# Designing an antibody against PhnA

This site on the bacterial alkylphosphonate utilization protein PhnA poses a problem of mixed chemistry. Lysine-rich loops, acidic side chains, exposed backbone and nonpolar residues lie close together, and a binder must displace water from them while offering suitable partners in return.

Target sequence: MLRAFFYNGAHFPSQQDPIMSNTDDNDTRTVRDSNGNPLANGDSVQLIKDLKVKGTSVTLKRGTIAKNIRLTDDDEEIECNVEKVKGLVLKTAFLKKV

Starting antibody Fv: VH: EVQLVQSGAEVKKPGSSVKVSCKASGYTFISYAISWVRQAPGQGLEWMGVIILSLDLVNYAQKFQGRVTITADESTSTAYMELSSLRSEDTAVYYCARIPIVETPEGPYWGQGTLVTVSS VL: NFMLTQPHSVSESPGKTVTISCTRSSGSIGDNDVQWYQQRPGSAPTTVIYEDSNRSSGVPDRFSGSIDSSSNSASLTISGLKTEDEADYYCQSSDDSAGVFVFGGGTKLTVL

Predicted structure:
């Protein structure tokens, strides 16, 4: 296998734009919640499990609602604010659309 | 693409301070923590501290408490590590690393390292 | 706080399988995520395994991570060993409640 994985400033072919990935209004990729329901910018989602904030004693409890989510370039994640934790990136596998 | 680009190598005298920068790009800066790790020549990795931007929280390894200061500037997406009262045994390569703060589809990402040499 | 103990060195022939252990001295290995980093001479570390068993993007599936709660340890297993796998390997874990991160001492893998 190639040791030249492009880490540490290396090129990642799928990550071209910082925030407006595959656009809000014309996206051929579908981001889906844990149940397969499509997600879009502005949706609300609910945590389906507790999530520990690493390096702290903070835990985001199952059932917590995150409003006004933002899609990213990765169809397995979204960005949102959850309680006092700002700019959090969450796996869609931990979420259900509400 | 994710990038962490660190400032260039430095040569310092004992008793002085060094401030290493780590400029992030290709992701939302506040969404991840920045950890600082050093490696003396021929030695292993040694954790120094972490800044958790989304909670405005900084933790330091006990060994460095009182000598290290970790900060960040959100407007430039840059983290900083300052180590004071330098000694020859502080000669090392200093790394920043992007650390996920919850279970996430991506693991840690490392900067290229900054050699700091402390000599008289 | 706690220590992560790794063997100082391991060696094995190309095509074979090697396992590198990482034993936690206190607290449960299973309560905090384990990462594995690869470092070649003169280079920055790169992430091979994160969150116990997930491979970083581009890492071949012959690299795997596992947890053994009974021995309070993590393992990195590299099958189909290649000469380019020769590197130092570090495990890392944490005590999240204390906000502390700890690296193992590192293991030099030699491919004979």
């Amino acid at each position: 296998m190639l040791r030249a994985f492009f880490y540490n400033g290396a090129h990642f072919p799928s990550q071209q734009d910082p925030i407006m990935s595959n656009t809000d209004d014309n996206d051929t990729r579908t981001v889906r919640d844990s149940n397969g329901n499509p997600l879009a910018n502005g949706d609300s989602v609910q945590l389906i499990k507790d999530l520990k904030v690493k390096g702290t004693s903070v835990t985001l409890k199952r059932g917590t609602i995150a409003k006004n989510i933002r899609l990213t370039d990765d169809d397995e994640e979204i960005e949102c604010n959850v309680e006092k934790v700002k700019g959090l990136v969450l796996k869609t596998a931990f979420l259900k659309k509400v | 693409e994710v990038q962490l680009v660190q400032s260039g190598a430095e040569v310092k005298k004992p008793g002085s301070s060094v401030k290493v920068s780590c400029k992030a790009s290709g992701y939302t800066f506040i969404s991840y923590a920045i950890s600082w790790v050093r490696q003396a020549p021929g030695q292993g990795l040694e954790w120094m501290g972490v800044i958790i931007l989304s909670l405005d929280l900084v933790n330091y390894a006990q060994k460095f408490q009182g000598r290290v200061t970790i900060t960040a500037d959100e407007s430039t997406s840059t983290a900083y590590m300052e180590l004071s009262s330098l000694r020859s045994e502080d000669t090392a390569v200093y790394y920043c690393a992007r650390i996920p703060i919850v279970e996430t589809p991506e693991g840690p990402y490392w900067g290229q390292g900054t050699l700091v040499t402390v000599s008289s | 706080n706690f220590m992560l103990t790794q063997p100082h060195s391991v060696s094995e022939s190309p095509g074979k399988t090697v396992t590198i252990s990482c034993t936690r001295s206190s607290g449960s290995i299973g309560d905090n995520d384990v990462q594995w980093y690869q470092q070649r001479p003169g280079s920055a570390p790169t992430t091979v395994i994160y969150e116990d068993s997930n491979r970083s993007s581009g890492v071949p599936d012959r690299f795997s991570g596992s947890i053994d709660s009974s021995s309070n340890s993590a393992s990195l297993t590299i099958s189909g060993l290649k000469t380019e796998d020769e590197a130092d390997y570090y495990c890392q874990s944490s005590d999240d409640s204390a906000g502390v991160f700890v690296f193992g001492g590192g293991t030099k893998l030699t491919v004979l």

Numbering runs sequentially along each chain, and antibody residues are marked heavy or light. All structures and outcomes here come from computation, and none has been confirmed by experiment. Each design applies its swaps to the baseline, the best design so far, and is compared with it.

## Around the target's K84–G87 loop

Problem: What happens with heavy S54D, heavy L55D and light S56R together?

Solution: The design ranks far worse and is dropped. In the baseline, heavy L55 rests on target K84 and V85, heavy S54 grazes that loop, and light S56 has no lasting contact. Aspartates might seem suited to the nearby lysines, but the variant cannot be placed reliably, so contacts offer no explanation.

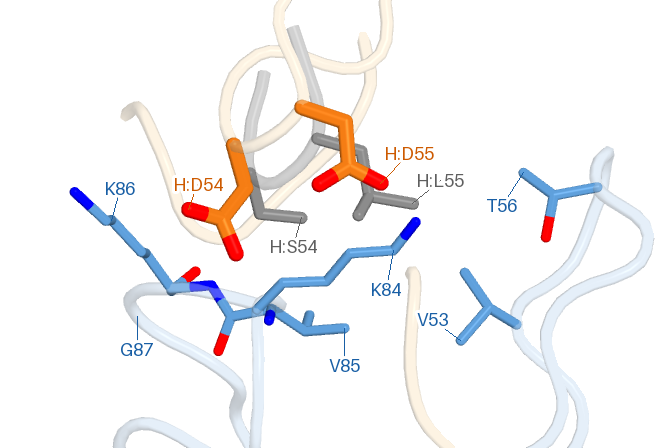
Heavy L55D and S54D are laid onto the earlier pose near target K84, V85 and K86, with old side chains gray, new ones orange and target residues blue. Here and below, any dashes link polar atoms that lie close in one sampled model; the description keeps to bonds found in a majority of the models.

Problem: How does heavy I30W, in CDR-H1, fare?

Solution: The modelled interaction gets much weaker. Isoleucine lies against target K86 and G87, whereas tryptophan only brushes them. The broad, rigid ring probably cannot settle against this turn, and isoleucine stays.

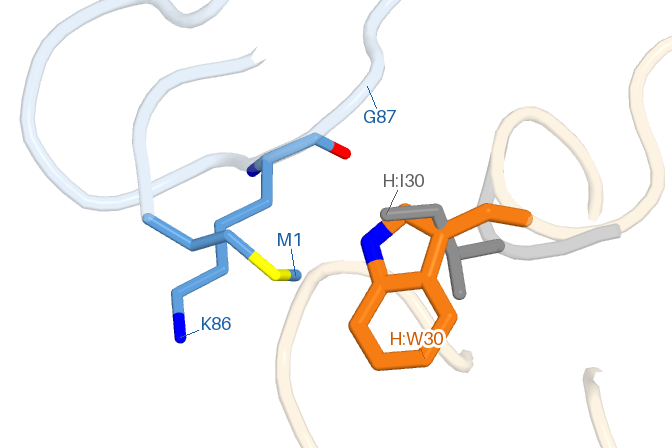
Heavy I30W is shown with target K86 and G87.

## Across the target's lysine-bearing loops

Problem: What follows from pairing heavy P100Q with light S94Y?

Solution: This design ranks better and becomes the baseline. Heavy Q100 presses on target K54, which proline scarcely reached, and light Y94 covers target K54 and G55, where serine had no stable contact. The pose shifts, adding nonpolar contacts with target L51 and V53. Fuller enclosure of this loop is a plausible cause, though neither swap can be credited alone.

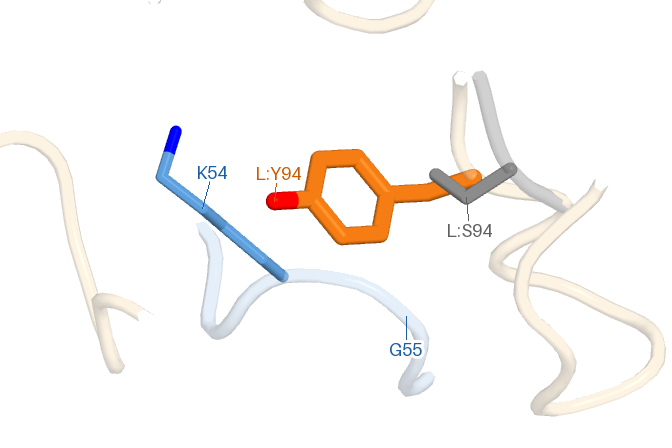
Light S94Y appears beside target K54 and G55.

Problem: What do heavy Y32F, S54G and L55G do together?

Solution: They rank far worse, so none is kept. Heavy G54 forms a backbone hydrogen bond with target K86, but heavy G55 loses leucine's packing on target V53 and V85, and heavy F32 hardly reaches target V89. As the pose moves, heavy T28 and I30 lose contacts too. Glycines may leave CDR-H2 too sparse and flexible.

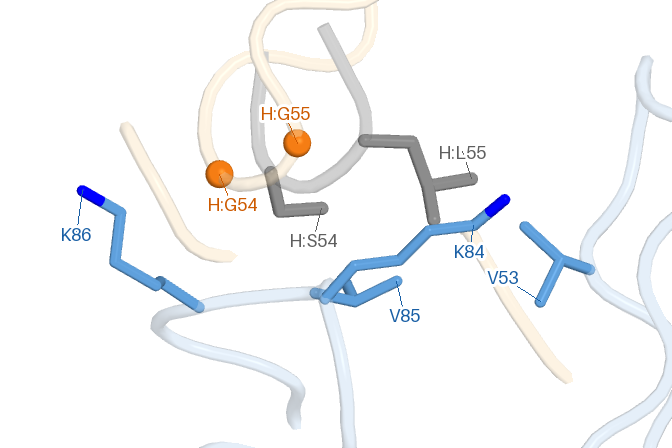
Heavy S54G and L55G are shown with target V53, K84, V85 and K86.

Problem: How does heavy L55W with light Y94E compare?

Solution: The modelled interaction is much weaker, and the baseline stands. Heavy W55 adds contacts with target T56 and V58, and light E94 forms a salt bridge with target K54. However, the pose shifts, light E51 loses its own bridge to that lysine, and packing on target K86 and G87 loosens. The new contacts seem to displace established ones.

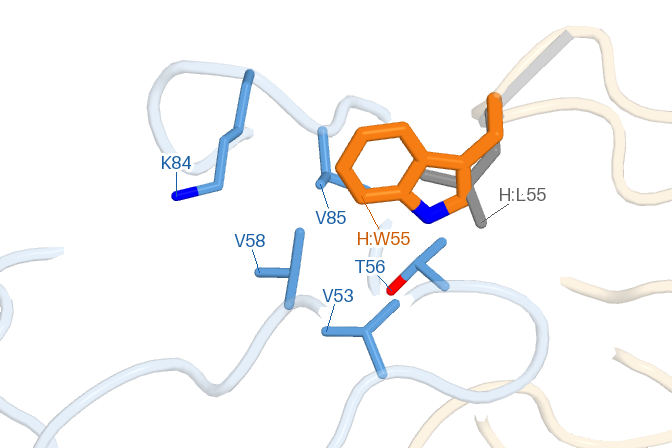
Heavy L55W is shown near target V53, T56, V58 and V85, with the old binder laid onto the new pose.

## The charged rim and the nonpolar patch

Problem: What is the effect of heavy S31R?

Solution: It ranks far worse, and serine stays. Serine hydrogen-bonds to the backbone of target G87. Arginine instead reaches target V89 and pairs with target E79, while the pose shifts and heavy T28 loses its bond to that glutamate. A short polar side chain apparently seats this loop better than a long charged one.

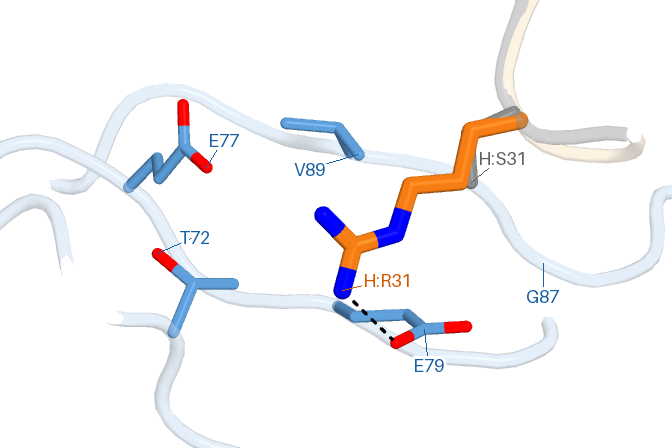
Heavy S31R is shown near target E79, G87 and V89, with the old binder laid onto the new pose.

Problem: What comes of combining heavy S54D, heavy E103T and light E51Y?

Solution: The combination ranks far worse and is discarded. In the baseline, heavy S54 contacts target K86, heavy E103 forms salt bridges with target K49 and K91, and light E51 pairs with target K54. Removing these acidic partners is a likely cost, but there is no trustworthy pose to confirm it.

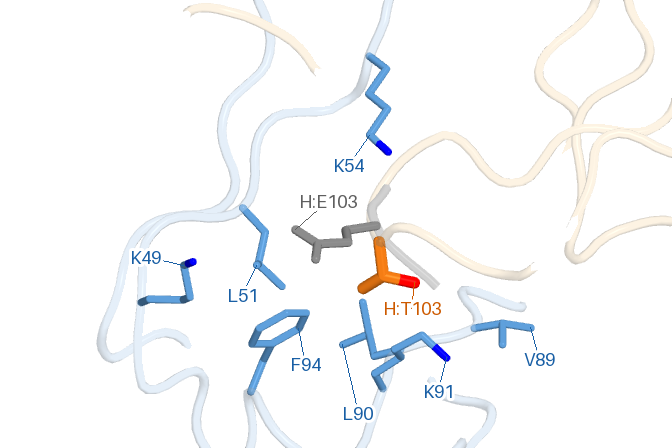
Heavy E103T appears with target K49, K91 and F94.

Problem: How do heavy I101K, light D33I and light Y94Q fare?

Solution: The modelled interaction weakens greatly, leaving the baseline in place. Heavy I101 had nestled against target V53 and L88, light D33 had paired with target K54, and light Y94 had covered target K54 and G55. Putting charge on a nonpolar patch while removing a salt bridge could hurt, though the variant's placement is too uncertain to tell.

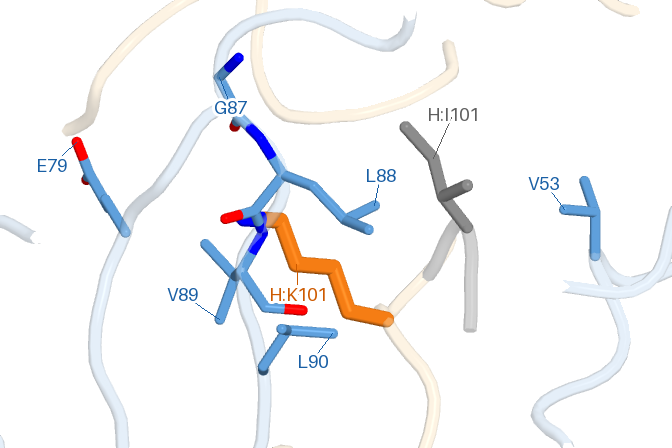
Heavy I101K is laid onto the earlier pose near target V53 and L88.

Problem: What about heavy I30V, heavy L55Y and light F101M?

Solution: This design ranks far worse and is set aside. Heavy V30 only skims target K86, heavy Y55 lies on target K84 and V85 rather than V53 and V85, and light M101 loses a faint contact with target G55. Heavy I101 also leaves target V53. Small packing losses may add up, but their shares cannot be separated.

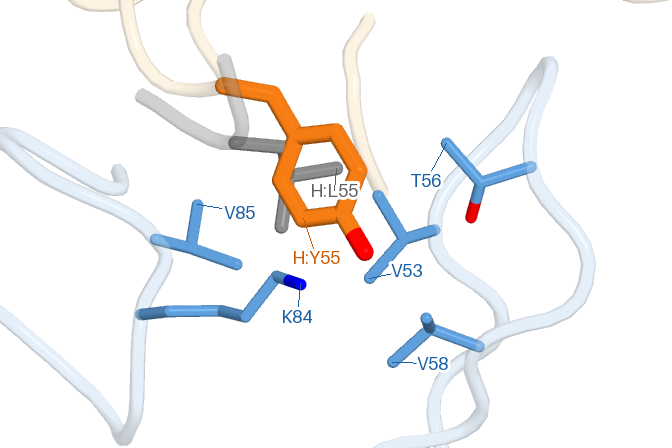
Heavy L55Y is shown with target V53, K84 and V85.

## CDR-H3 and its neighbours

Problem: What does heavy P105K do?

Solution: The modelled interaction gets stronger, and the swap joins the baseline. Proline sat against target E76, E77 and K91 without offering any charge. Lysine forms salt bridges with target D74 and E76 and lies along target E77. Matching this acidic patch appears to outweigh the loss of the bridge between heavy E103 and target K91.

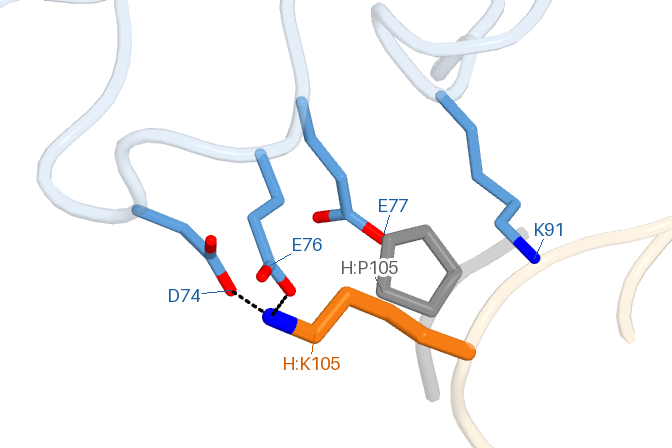
Heavy P105K appears among target D74, E76, E77 and K91.

Problem: How does light Y94F compare?

Solution: The ranking is about the same, so tyrosine stays. Either ring covers target K54 and G55, which suggests that the hydroxyl contributes little.

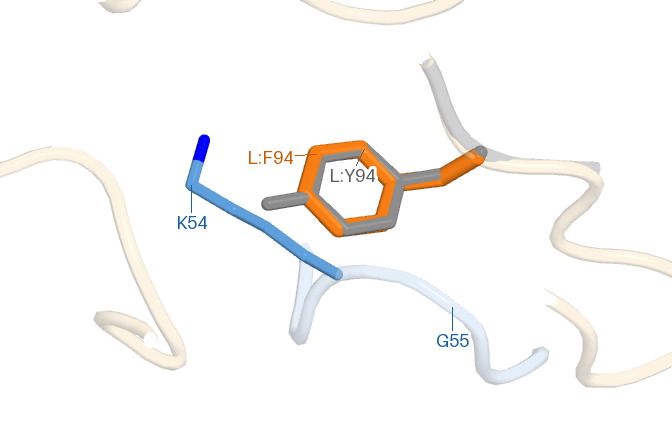
Light Y94F is shown beside target K54 and G55.

Problem: What results from heavy T28K, I101L and T104S?

Solution: The design ranks better, and all three swaps are carried forward. Heavy K28 replaces a hydrogen bond to target E79 with a salt bridge. Heavy L101 preserves the backbone bond to target K54 and the packing on target L88, while heavy S104 gives up a hydrogen bond to target E77. The new charge pair is a plausible contributor, but it is not tested alone.

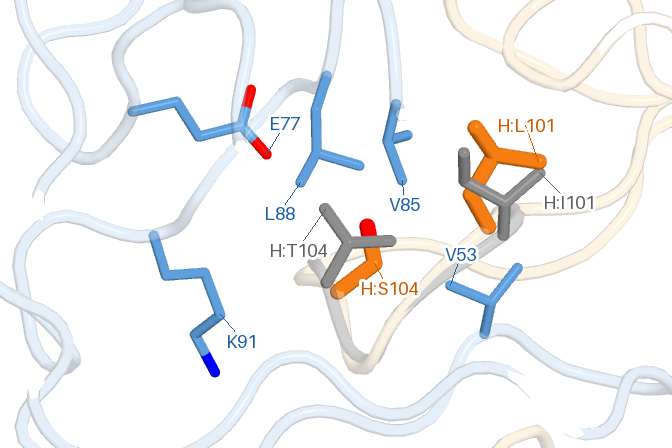
Heavy I101L and T104S are shown with target V53, E77, L88 and K91.

Problem: What happens with the reversal heavy K105P?

Solution: It ranks worse, so lysine remains. Proline contacts target K91, but the salt bridges to target D74 and E76 disappear. This supports the inference that positive charge suits the position.

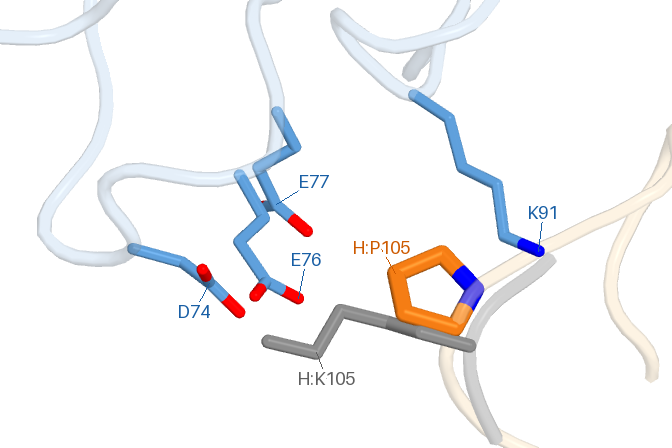
Heavy K105P appears with target D74, E76, E77 and K91.

## The centre and edges of the heavy-chain surface

Problem: What is the effect of heavy Y32W?

Solution: The modelled interaction is essentially unchanged, and tyrosine is retained. Tyrosine only grazes target V89, and tryptophan finds no consistent partner. In this pose, the position seems peripheral.

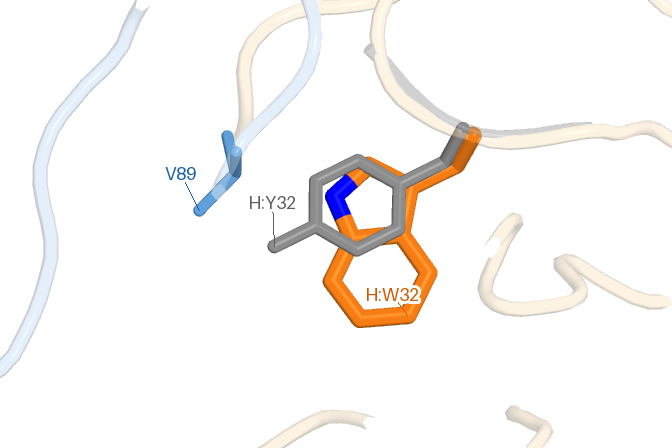
Heavy Y32W is shown with target V89.

Problem: How does heavy L101F fare?

Solution: It ranks far worse, and leucine stays. Phenylalanine keeps the backbone bond to target K54 and the contact with target L88, and adds target V53, but heavy V102 comes away from target L51. The ring may crowd its neighbour, although the contacts do not fully explain so large a drop.

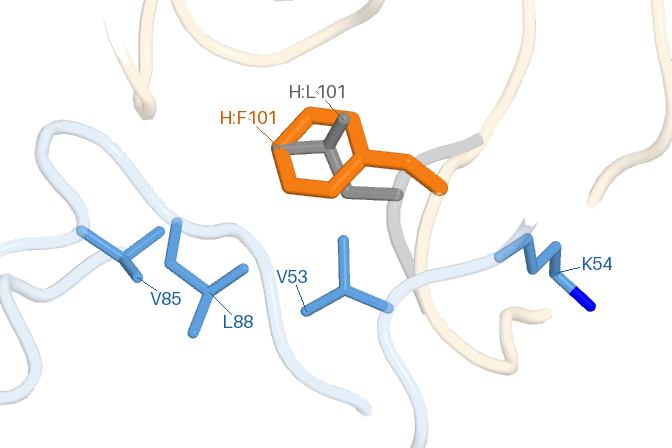
Heavy L101F appears among target V53, K54, V85 and L88.

Problem: What do heavy L55F, heavy V102L and light V100N do together?

Solution: They make the modelled interaction much weaker and are dropped. Heavy F55 trades target K84 for V53 and V58, heavy L102 trades target L88 for L60, and light N100 loses a slight contact with target G55. Heavy L101 also leaves target L88, and hydrogen bonds to the backbone of target K86 and G55 vanish. Added bulk may be disturbing a close fit.

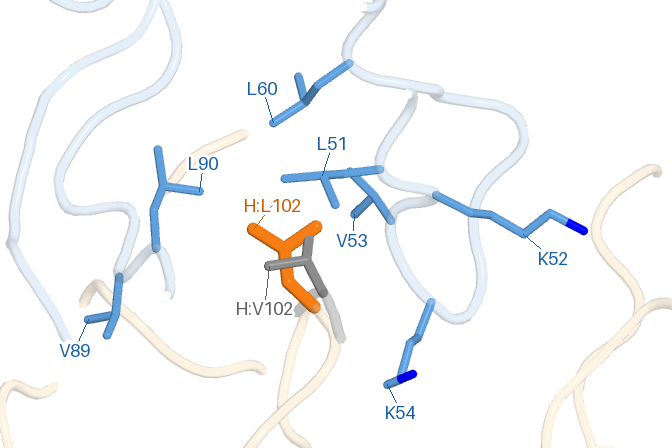
Heavy V102L is shown with target L51, V53 and L60.

Problem: What follows from heavy L57H?

Solution: It ranks about level with the baseline, which is kept. Histidine sits more closely on target T56 than leucine does, while heavy S54 loses a hydrogen bond to the backbone of target K86. The changes may offset each other.

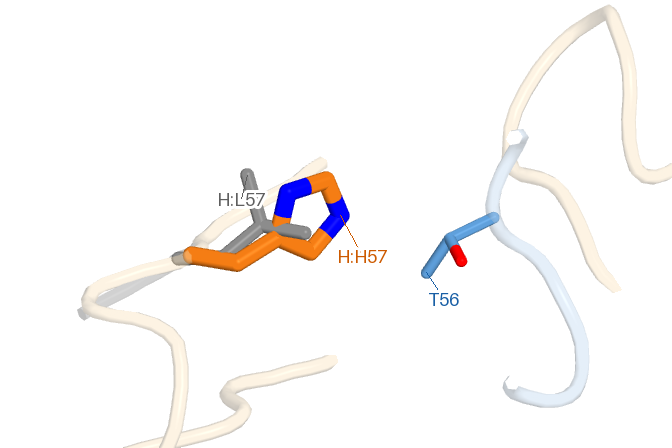
Heavy L57H appears beside target T56.

## The whole interface

The best design carries heavy T28K, P100Q, I101L, T104S and P105K, plus light S94Y. It ranks far better than the start, and its interface is predicted with confidence.

Its sequence: VH: EVQLVQSGAEVKKPGSSVKVSCKASGYKFISYAISWVRQAPGQGLEWMGVIILSLDLVNYAQKFQGRVTITADESTSTAYMELSSLRSEDTAVYYCARIQLVESKEGPYWGQGTLVTVSS VL: NFMLTQPHSVSESPGKTVTISCTRSSGSIGDNDVQWYQQRPGSAPTTVIYEDSNRSSGVPDRFSGSIDSSSNSASLTISGLKTEDEADYYCQSYDDSAGVFVFGGGTKLTVL

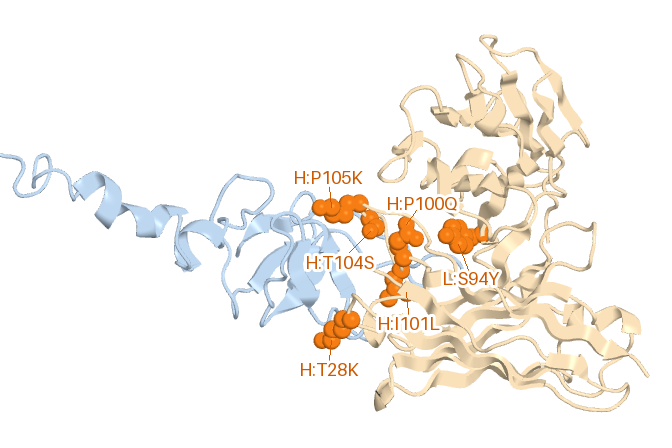
The whole final complex shows the target in pale blue and the binder in pale orange, with side chains that differ from the start as orange spheres.

The predictions favor charges matched to each part of the site. Acidic light D33 and E51 meet target K54, light D96 meets target K52, and heavy E103 meets target K49. Lysine at heavy 105, facing target D74 and E76, is the best-supported single gain, and lysine at heavy 28 complements target E79.

Between these charges, they favor moderately sized aliphatic side chains at heavy 55, 101 and 102, covering target L51, V53, V85 and L88, and an aromatic ring at light 94 over target K54 and G55. Serines at heavy 31 and 54 suit the backbone of target G87 and K86, and isoleucine is preferred at heavy 30. Heavy 32 and 57 each tolerate the single swap tried.

The predictions argue against bulky replacements at heavy 30, 31 and 101. They also discourage replacing heavy L55 or removing the acidic partners of the target's lysines, although that evidence comes only from combined swaps. An extra contact is a poor bargain in these models when it unseats the packing and backbone bonds around it.